Researcher: An arginine on one of the target's helices lies within reach of both an asparagine and an aspartate of our nanobody. The target is a RimJ/RimL family protein N-acetyltransferase from Arthrobacter.

Target sequence: MPLIDPFLPPGSLNRGRQPVLTVGGLTLRPWAEDDAGVVVSAYTDPDIALFNRRSITTEAEALEWIRGWPRRWQRENGASWAVCDGEGIVVGRVALSLLNLFEGDGEVGYWVLPAARGQGVAPLAVAALKRWAFDVIGLKRLQLTHSTRNSASCRVAEKTGFALEGTKRSAMRHDDGWHDMHLHAAINE

Starting nanobody: QVQLQESGGGLVQAGGSLRLSCAASGSSRLPYQDGWYRQAPGKQRELLASIARTGSATYADSVKDRFTISRDNAKNTVYLQINSLKPEDTAVYYCNSLVSISFDDLDDYWGQGTQVTVSS

Predicted complex (target, then binder):
């Protein structure tokens, strides 16, 4: 017999639908198949492709990526939101790229399209995801891990209360070589 | 690359049983979660059962009393025991492996499918 029960039981996510979240004039919604064009645009951006280690160059690949997220929700191991501005235009993404109900933790991922950078999109989106994950789902911990070469991610972590826990040397290989990775985390107190 | 091959499908009478197998091959595969899906003509692919690397299994409500997922790590094979079959269980059955490609990203791998046909 396992010594401990799951921190969050199966069904903590998939008994409901993925919600729409709002924050500071932004709307975080589930991806739709009509978003395939903007997904291609995002992953052909050199920085998004480099730091996320993923290439999406066709509409068919983007549709496959989009269709994967409902499966992740159903399996309760991840979720991803399109981040939309006040006009409904996709300007970024925020996600639980990994989710573990047994441990009560998750890994936060995000990106912002080039034209929308420097406007506070990422901190707002990450904060909204953190509030939902802690207050609605009841996760205990969120992690935000980023390349040390990505200084913008470090600032986002600071603004959203993800304390630095350490630096993992040569932890991930990217297209341009090995990257050191910062590990940040927020705890649900 | 992970490759998945289903077997064990076929024609069976209502009330019968089949055991589906999904053999995985490829280097250094460390599945986050394995699963079985089915797809009837004109319908969406439906999740039936999943099994985590720890052996914890979950089931769709429609099949939880009749289907059992299991994993044999020595054979790198996932099984789906499907009992008390009904004509509405007729579909192509697919195995899926959700594999970690990094600490923060996962990818799906699919088999080609095996046909299950349940006659009345």
């Amino acid at each position: 017999m396992p010594l401990i029960d799951p921190f969050l039981p199966p069904g903590s996510l998939n008994r409901g639908r993925q919600p729409v979240l709002t924050v500071g004039g932004l709307t975080l919604r589930p991806w739709a198949e009509d978003d395939a064009g903007v997904v291609v645009s995002a992953y052909t951006d050199p920085d998004i492709a480099l730091f996320n280690r993923r290439s999406i160059t066709t509409e068919a690949e983007a549709l496959e990526w989009i269709r994967g997220w409902p499966r992740r929700w159903q399996r309760e191991n991840g979720a991803s939101w399109a981040v939309c501005d006040g006009e409904g235009i996709v300007v970024g993404r925020v996600a639980l790229s990994l989710l573990n109900l047994f441990e009560g933790d998750g890994e936060v991922g995000y990106w912002v399209l080039p034209a929308a950078r420097g406007q506070g999109v990422a901190p707002l989106a990450v904060a909204a995801l953190k509030r939902w994950a802690f207050d609605v789902i009841g996760l205990k911990r969120l992690q935000l891990t980023h390349s040390t070469r990505n200084s913008a991610s470090c600032r986002v972590a600071e603004k959203t209360g993800f304390a630095l826990e350490g630096t993992k040397r040569s932890a991930m290989r990217h297209d341009d070589g090995w990257h050191d990775m910062h590990l940040h985390a927020a705890i649900n107190e | 690359q992970v490759q998945l091959q289903e077997s064990g499908g076929g024609l069976v009478q209502a009330g019968g049983s089949l055991r589906l197998s999904c053999a995985a091959s490829g280097s250094s595969r460390l599945p986050y979660q394995d699963g079985w899906y089915r797809q009837a003509p004109g319908k969406q692919r439906e999740l039936l059962a999943s099994i985590a690397r720890t052996g914890s299994a979950t089931y769709a409500d429609s099949v939880k009393d009749r289907f059992t997922i299991s994993r044999d790590n020595a054979k790198n094979t996932v099984y789906l025991q499907i009992n008390s079959l009904k004509p509405e269980d007729t579909a192509v059955y697919y195995c899926n492996s959700l594999v970690s490609i990094s600490f923060d990203d996962l990818d799906d791998y699919w088999g080609q499918g095996t046909q299950v046909t349940v006659s009345s």

Modeller: That arginine is the target's R75, numbering sequentially along each chain rather than by an antibody scheme. All structures and binding outcomes here are computed, not measured. Each trial is compared with the parent, the best design so far.

Researcher: The first trial is S102D/F103P in the binder's CDR3. S102 hydrogen-bonds to target R53, and F103 rests against target T145, M172 and M181.

Modeller: It is a predicted loss, with no reliable pose to inspect. The pair adds a charge and restricts the backbone, and their effects can't be separated here.

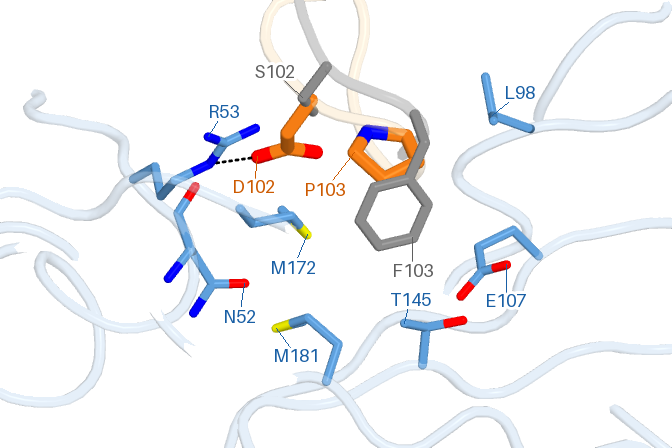
S102D/F103P near target R53, T145, M172 and M181, with old side chains gray, new ones orange and target residues blue. These views use one predicted model apiece and draw its polar contacts as dashes; the text counts only contacts that most of the models share.

Researcher: What about D104N? This CDR3 aspartate's backbone hydrogen-bonds to target S97.

Modeller: Predicted binding is essentially unchanged, so the parent stays. N104 keeps that bond and also touches target E107. A backbone bond needs no side-chain charge, which may explain the tolerance.

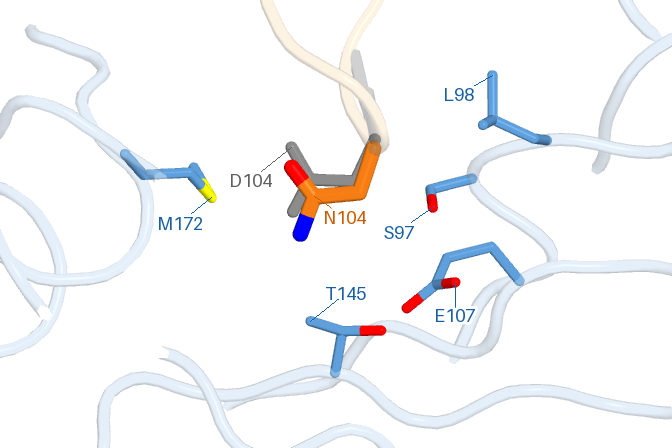
D104N beside target S97 and E107.

Researcher: Further along CDR3, L106 lies against target R72 and L98, and D107 forms a salt bridge with target R54. How does L106P/D107P fare?

Modeller: The result is a predicted loss, and the binder's placement becomes uncertain. Consecutive prolines may distort the loop, besides removing a hydrophobic side chain and a charge.

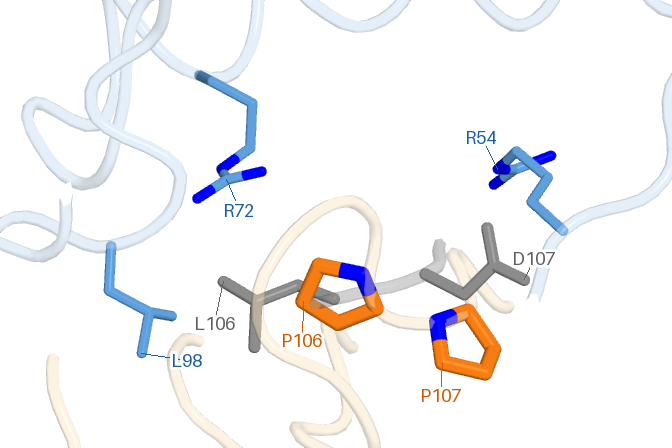
L106P/D107P with target R54, R72 and L98.

Researcher: Take D104Y/D105R. D104 has its backbone bond to target S97, and D105 pairs with target R54.

Modeller: A predicted loss, without a dependable pose. Putting an arginine where an acid meets target R54 could cause repulsion, though the bulky tyrosine may contribute.

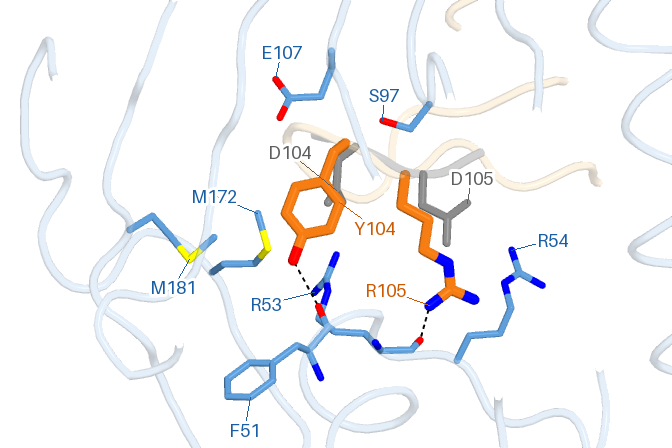
D104Y/D105R near target R53, R54 and S97.

Researcher: And I101E/S102D? In CDR3, I101 only grazes target R53 and R54, while S102 bonds to that R53.

Modeller: This gives a predicted loss and no trustworthy pose. S102D is common to this pair and the first, which makes it suspect without isolating it. Nearby arginines apparently don't guarantee that extra acids help.

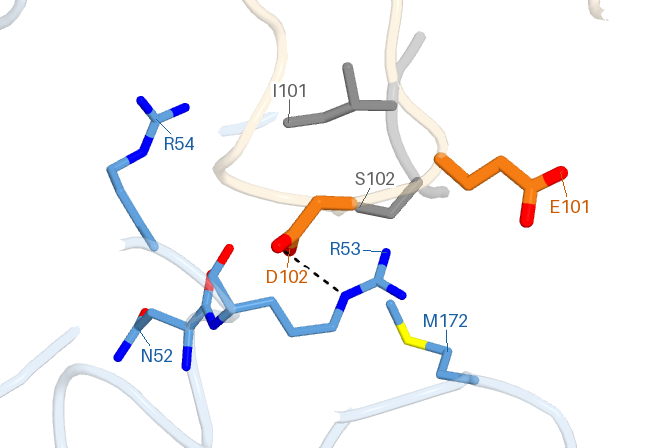
I101E/S102D beside target R53 and R54.

Researcher: In CDR1, Y32 sits against target N77 and hydrogen-bonds to the backbone of target L99. What does Y32F do?

Modeller: It brings a large predicted gain and becomes the parent. F32 gives up that bond but contacts both N77 and L98 on the target. Contacts rearrange elsewhere too: the binder's framework L47 reaches target R75, while binder D108 loses its bridge to it. Without the hydroxyl, the ring probably settles better against the target's leucine.

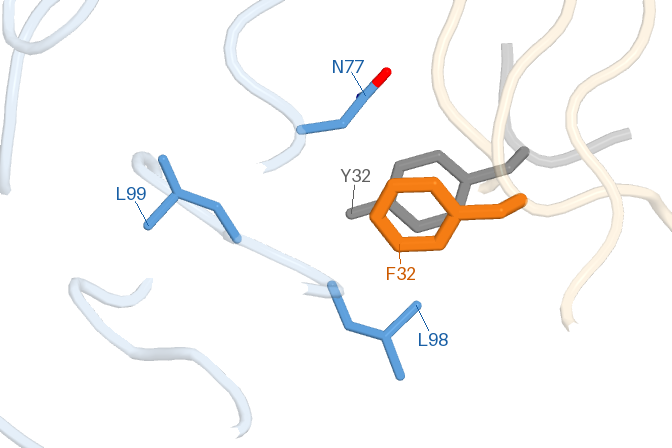
Y32F among target N77, L98 and L99.

Researcher: Now D107G/D108Y in CDR3. D107 bridges to target R54, and D108 to target R71 and R72.

Modeller: The predicted loss is large, and no convincing pose emerges. Removing both acids plausibly leaves those arginines without partners, though glycine may also loosen the loop.

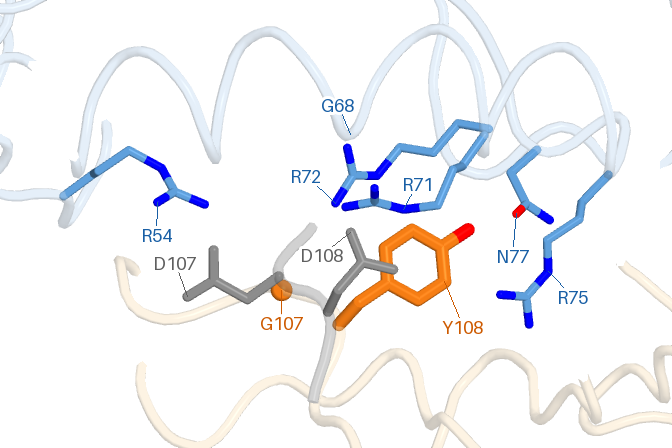
D107G/D108Y laid onto the parent's pose, near target R54, R71 and R72.

Researcher: How about D34T/S102G? D34 in CDR1 brushes target R75, and S102 now leans on target N52.

Modeller: Together they produce a large predicted loss. T34 has no stable contact, G102 only skims target R53 and M172, and binder F32 leaves target L98. Less negative charge near target R75 or a floppier CDR3 could be responsible.

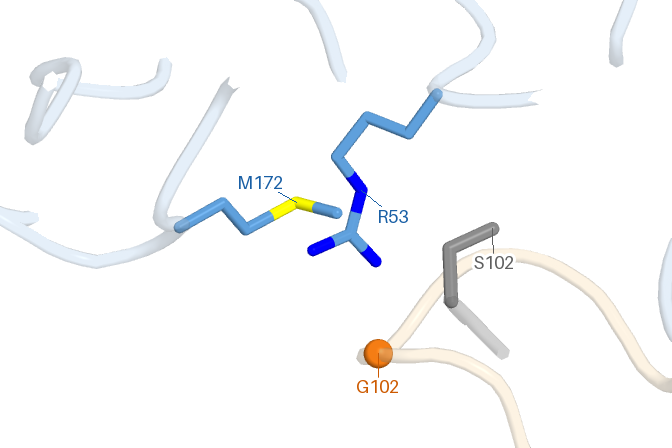
S102G near target R53 and M172, with the old binder laid onto the new pose.

Researcher: Consider L98D/F103S in CDR3. The binder's L98 touches target R75 and N77, and F103 covers target E107, T145, M172 and M181.

Modeller: That is a predicted loss, with a shifted pose. D98 forms salt bridges with target R72 and R75 and bonds to N77, while S103 touches target E107 and makes a backbone bond to R93. The new polar contacts seemingly can't repay the hydrophobic packing given up.

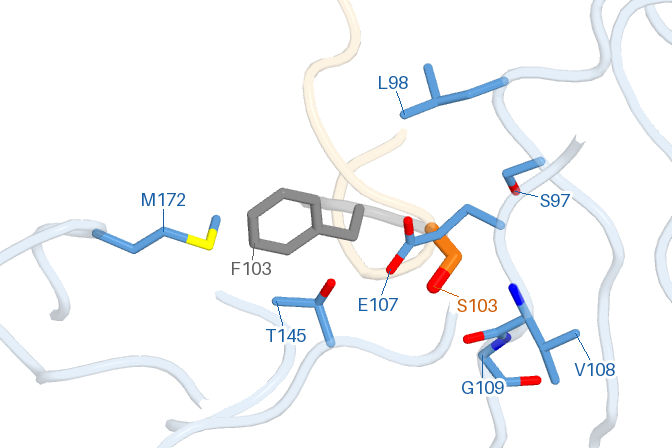
F103S near target E107, T145 and M172.

Researcher: What happens with D108S alone, given D108's bridges to target R71 and R72?

Modeller: A large predicted loss follows. S108 makes no lasting contact, and binder I101 slips off target R53 and R54. This single replacement suggests that position 108 needs an acid to engage the target's helix.

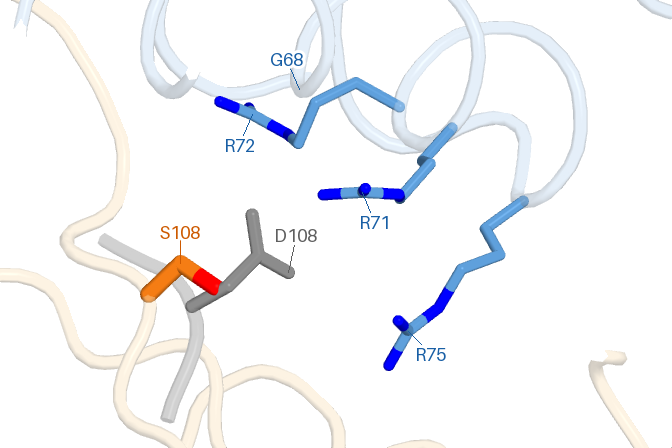
D108S facing target R71, R72 and R75.

Researcher: Next is S50E/D104V. S50 in CDR2 lightly touches target R75. In this parent, D104 meets target R93 through its backbone and a salt bridge, touches target G109 and bonds to the backbone of target Y110.

Modeller: The pair comes out as a predicted loss. E50 gains a salt bridge with target R75. V104 keeps the backbone bond and the G109 contact but drops the side-chain bonds. Either losing that polarity or crowding target R75 might outweigh the new bridge.

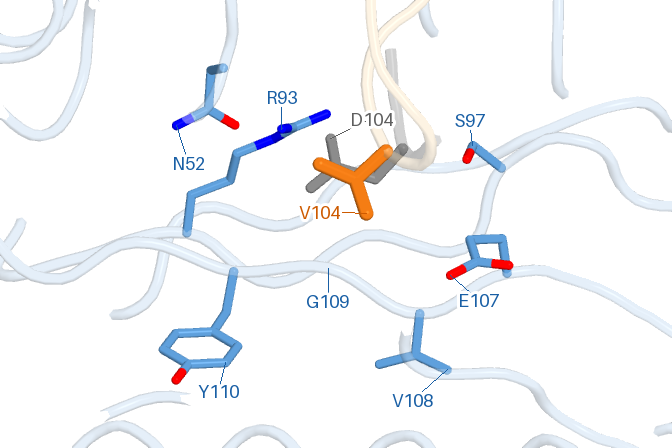
D104V near target R93, G109 and Y110.

Researcher: And T54D/L98F? T54 in CDR2 has no consistent contact, and binder L98 lies on target R75 and N77.

Modeller: Here we get a predicted gain, and both replacements carry forward. F98 lies against target R72 and R75, and D54 just reaches target F102. Binder Q33 also bonds to the backbone of target R75, and binder T58 meets target P10. An aromatic face suits arginine's flat, charged end, so F98 is a plausible contributor, but it isn't isolated.

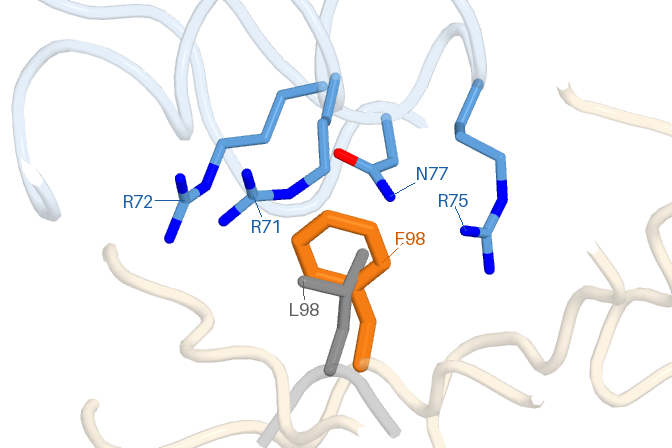
L98F beside target R72, R75 and N77.

Researcher: What of G35D/S50Q? G35 in CDR1 is at the edge of target R75, and S50 now rests on it.

Modeller: They cause a large predicted loss. D35 bridges to target R75, but Q50 hardly meets it, and binder Q33 loses its hydrogen bonds there. Binder R29 also approaches the like-charged target R53. Larger side chains may disrupt the snug fit around target R75.

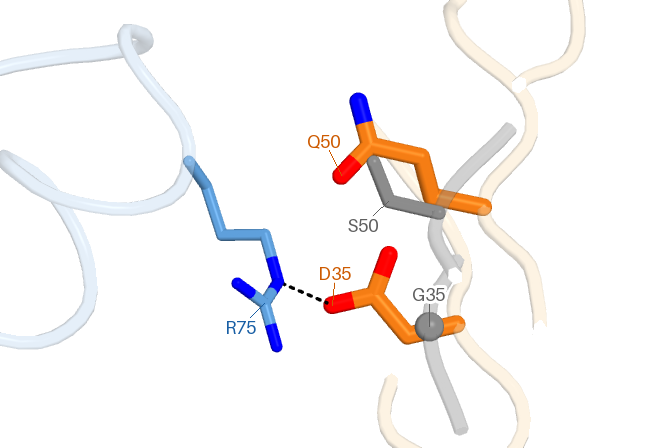
G35D/S50Q around target R75.

Researcher: Suppose F103P comes alone, where the ring contacts target T145, M172 and M181.

Modeller: There is no appreciable predicted change, and the parent keeps F103. P103 retains only target M172. The full ring therefore seems dispensable in this parent, which adds suspicion to S102D in the first trial, although that parent differs.

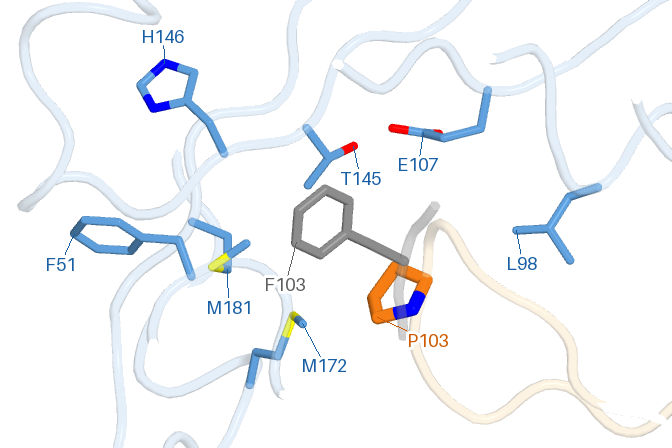
F103P near target T145, M172 and M181.

Researcher: Then I101L/F103V? I101 makes a backbone bond to target R53, and F103 sits on that same threonine and methionine patch.

Modeller: This time the outcome is a predicted loss. L101 keeps the bond, while V103 touches target F51, N52, R53 and M172 and pairs backbones with N52. The contacts don't explain the loss.

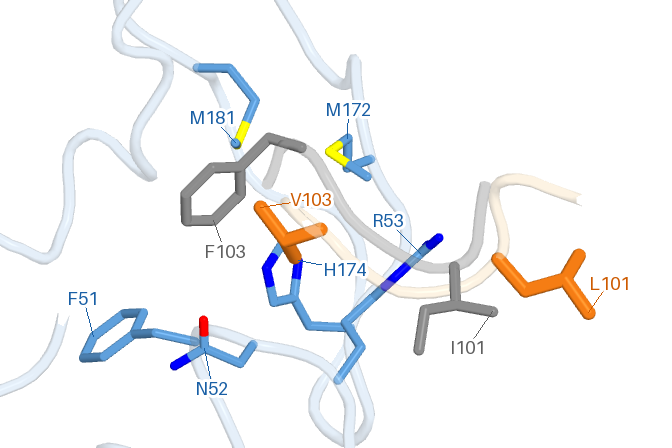
I101L/F103V near target N52, R53 and M172, with the old binder laid onto the new pose.

Researcher: What about D105E/D108E? D105 pairs with target R54, and D108 with target R71.

Modeller: They yield a predicted gain and define the new parent. Both salt bridges persist, E108 also lies along target R71, and binder F32 reaches target N100. Glutamate keeps the charge and adds a methylene, probably allowing a more comfortable reach, though neither replacement can take sole credit.

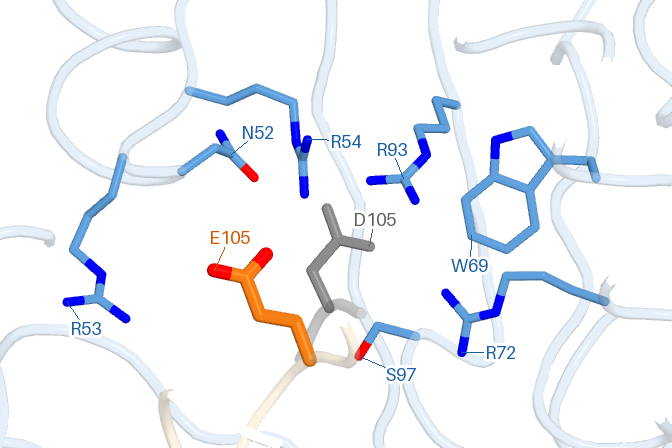
D105E near target R53 and R54.

Researcher: Take N96R/D104Y. N96, at the base of CDR3, hydrogen-bonds to target R75. D104 has its backbone bond to target S97 and touches target E107 and M172.

Modeller: The model gives a large predicted loss and can't place the binder reliably. R96 would bring positive charge against target R75. D104Y also appears in an earlier losing pair, so its bulk remains another possible cause.

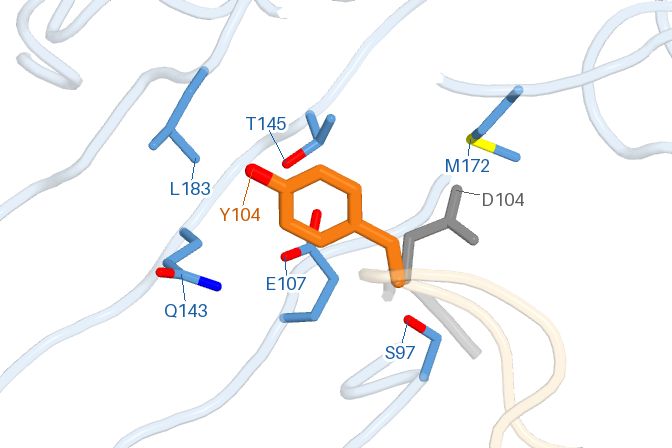
D104Y laid onto the parent's pose, near target S97, E107 and M172.

Researcher: And S50R/D54P in CDR2? S50 touches and hydrogen-bonds to target R75, and D54 rests on target F102.

Modeller: It amounts to a large predicted loss. R50 bonds to the backbones of target Q74 and R75 and bridges to E76, but P54 has no persistent contact, and binder F32 leaves target N100. Proline may bend CDR2 unfavorably, or arginine may be too big. Every pair that enlarges S50 loses, hinting at limited room.

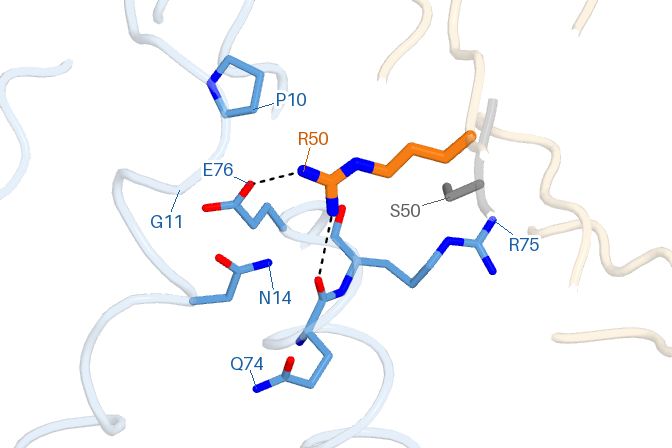
S50R beside target Q74, R75 and E76.

Researcher: Which design is best overall?

Modeller: The one carrying Y32F/T54D/L98F/D105E/D108E. It shows a large predicted gain over the start, and its interface is modelled with confidence.

Final nanobody: QVQLQESGGGLVQAGGSLRLSCAASGSSRLPFQDGWYRQAPGKQRELLASIARDGSATYADSVKDRFTISRDNAKNTVYLQINSLKPEDTAVYYCNSFVSISFDELDEYWGQGTQVTVSS

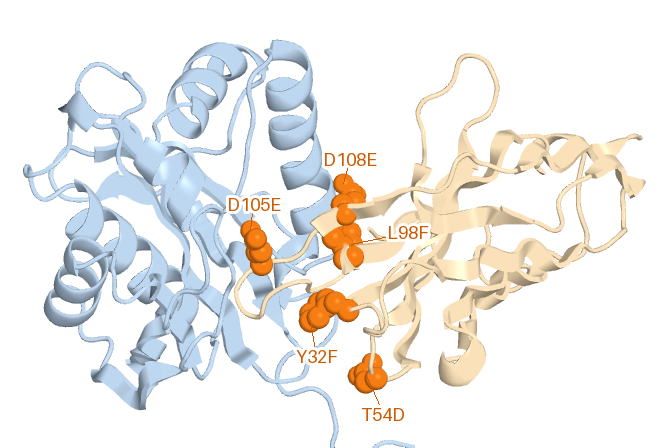
The whole final complex, target pale blue and binder pale orange, with side chains that differ from the start as orange spheres.

Researcher: So what does this target want from a binder?

Modeller: The predictions favor aromatic packing alongside well-placed acids. At binder position 32, they prefer phenylalanine to tyrosine against target N77, L98 and N100. At 108 they favor an acid facing target R71. These have the clearest support, from single replacements. Evidence from pairs supports phenylalanine at 98 against target R72 and R75, and acids at 105 and 107 toward target R54, with glutamate at both 105 and 108 in the best design.

Target R75 is surrounded by the binder's Q33, D34, Y37, L47, S50 and N96, and the predictions favor leaving these alone and keeping positions 35 and 50 small. Position 103 tolerates proline as well as phenylalanine next to target M172, and 104 accepts asparagine for aspartate. The patterns to avoid, all seen in pairs, are arginine at 96 or 105, aspartate at 102, tyrosine at 104 and prolines at 106 and 107. A new salt bridge is no assurance of a predicted gain, especially when it comes at the expense of packing or existing hydrogen bonds.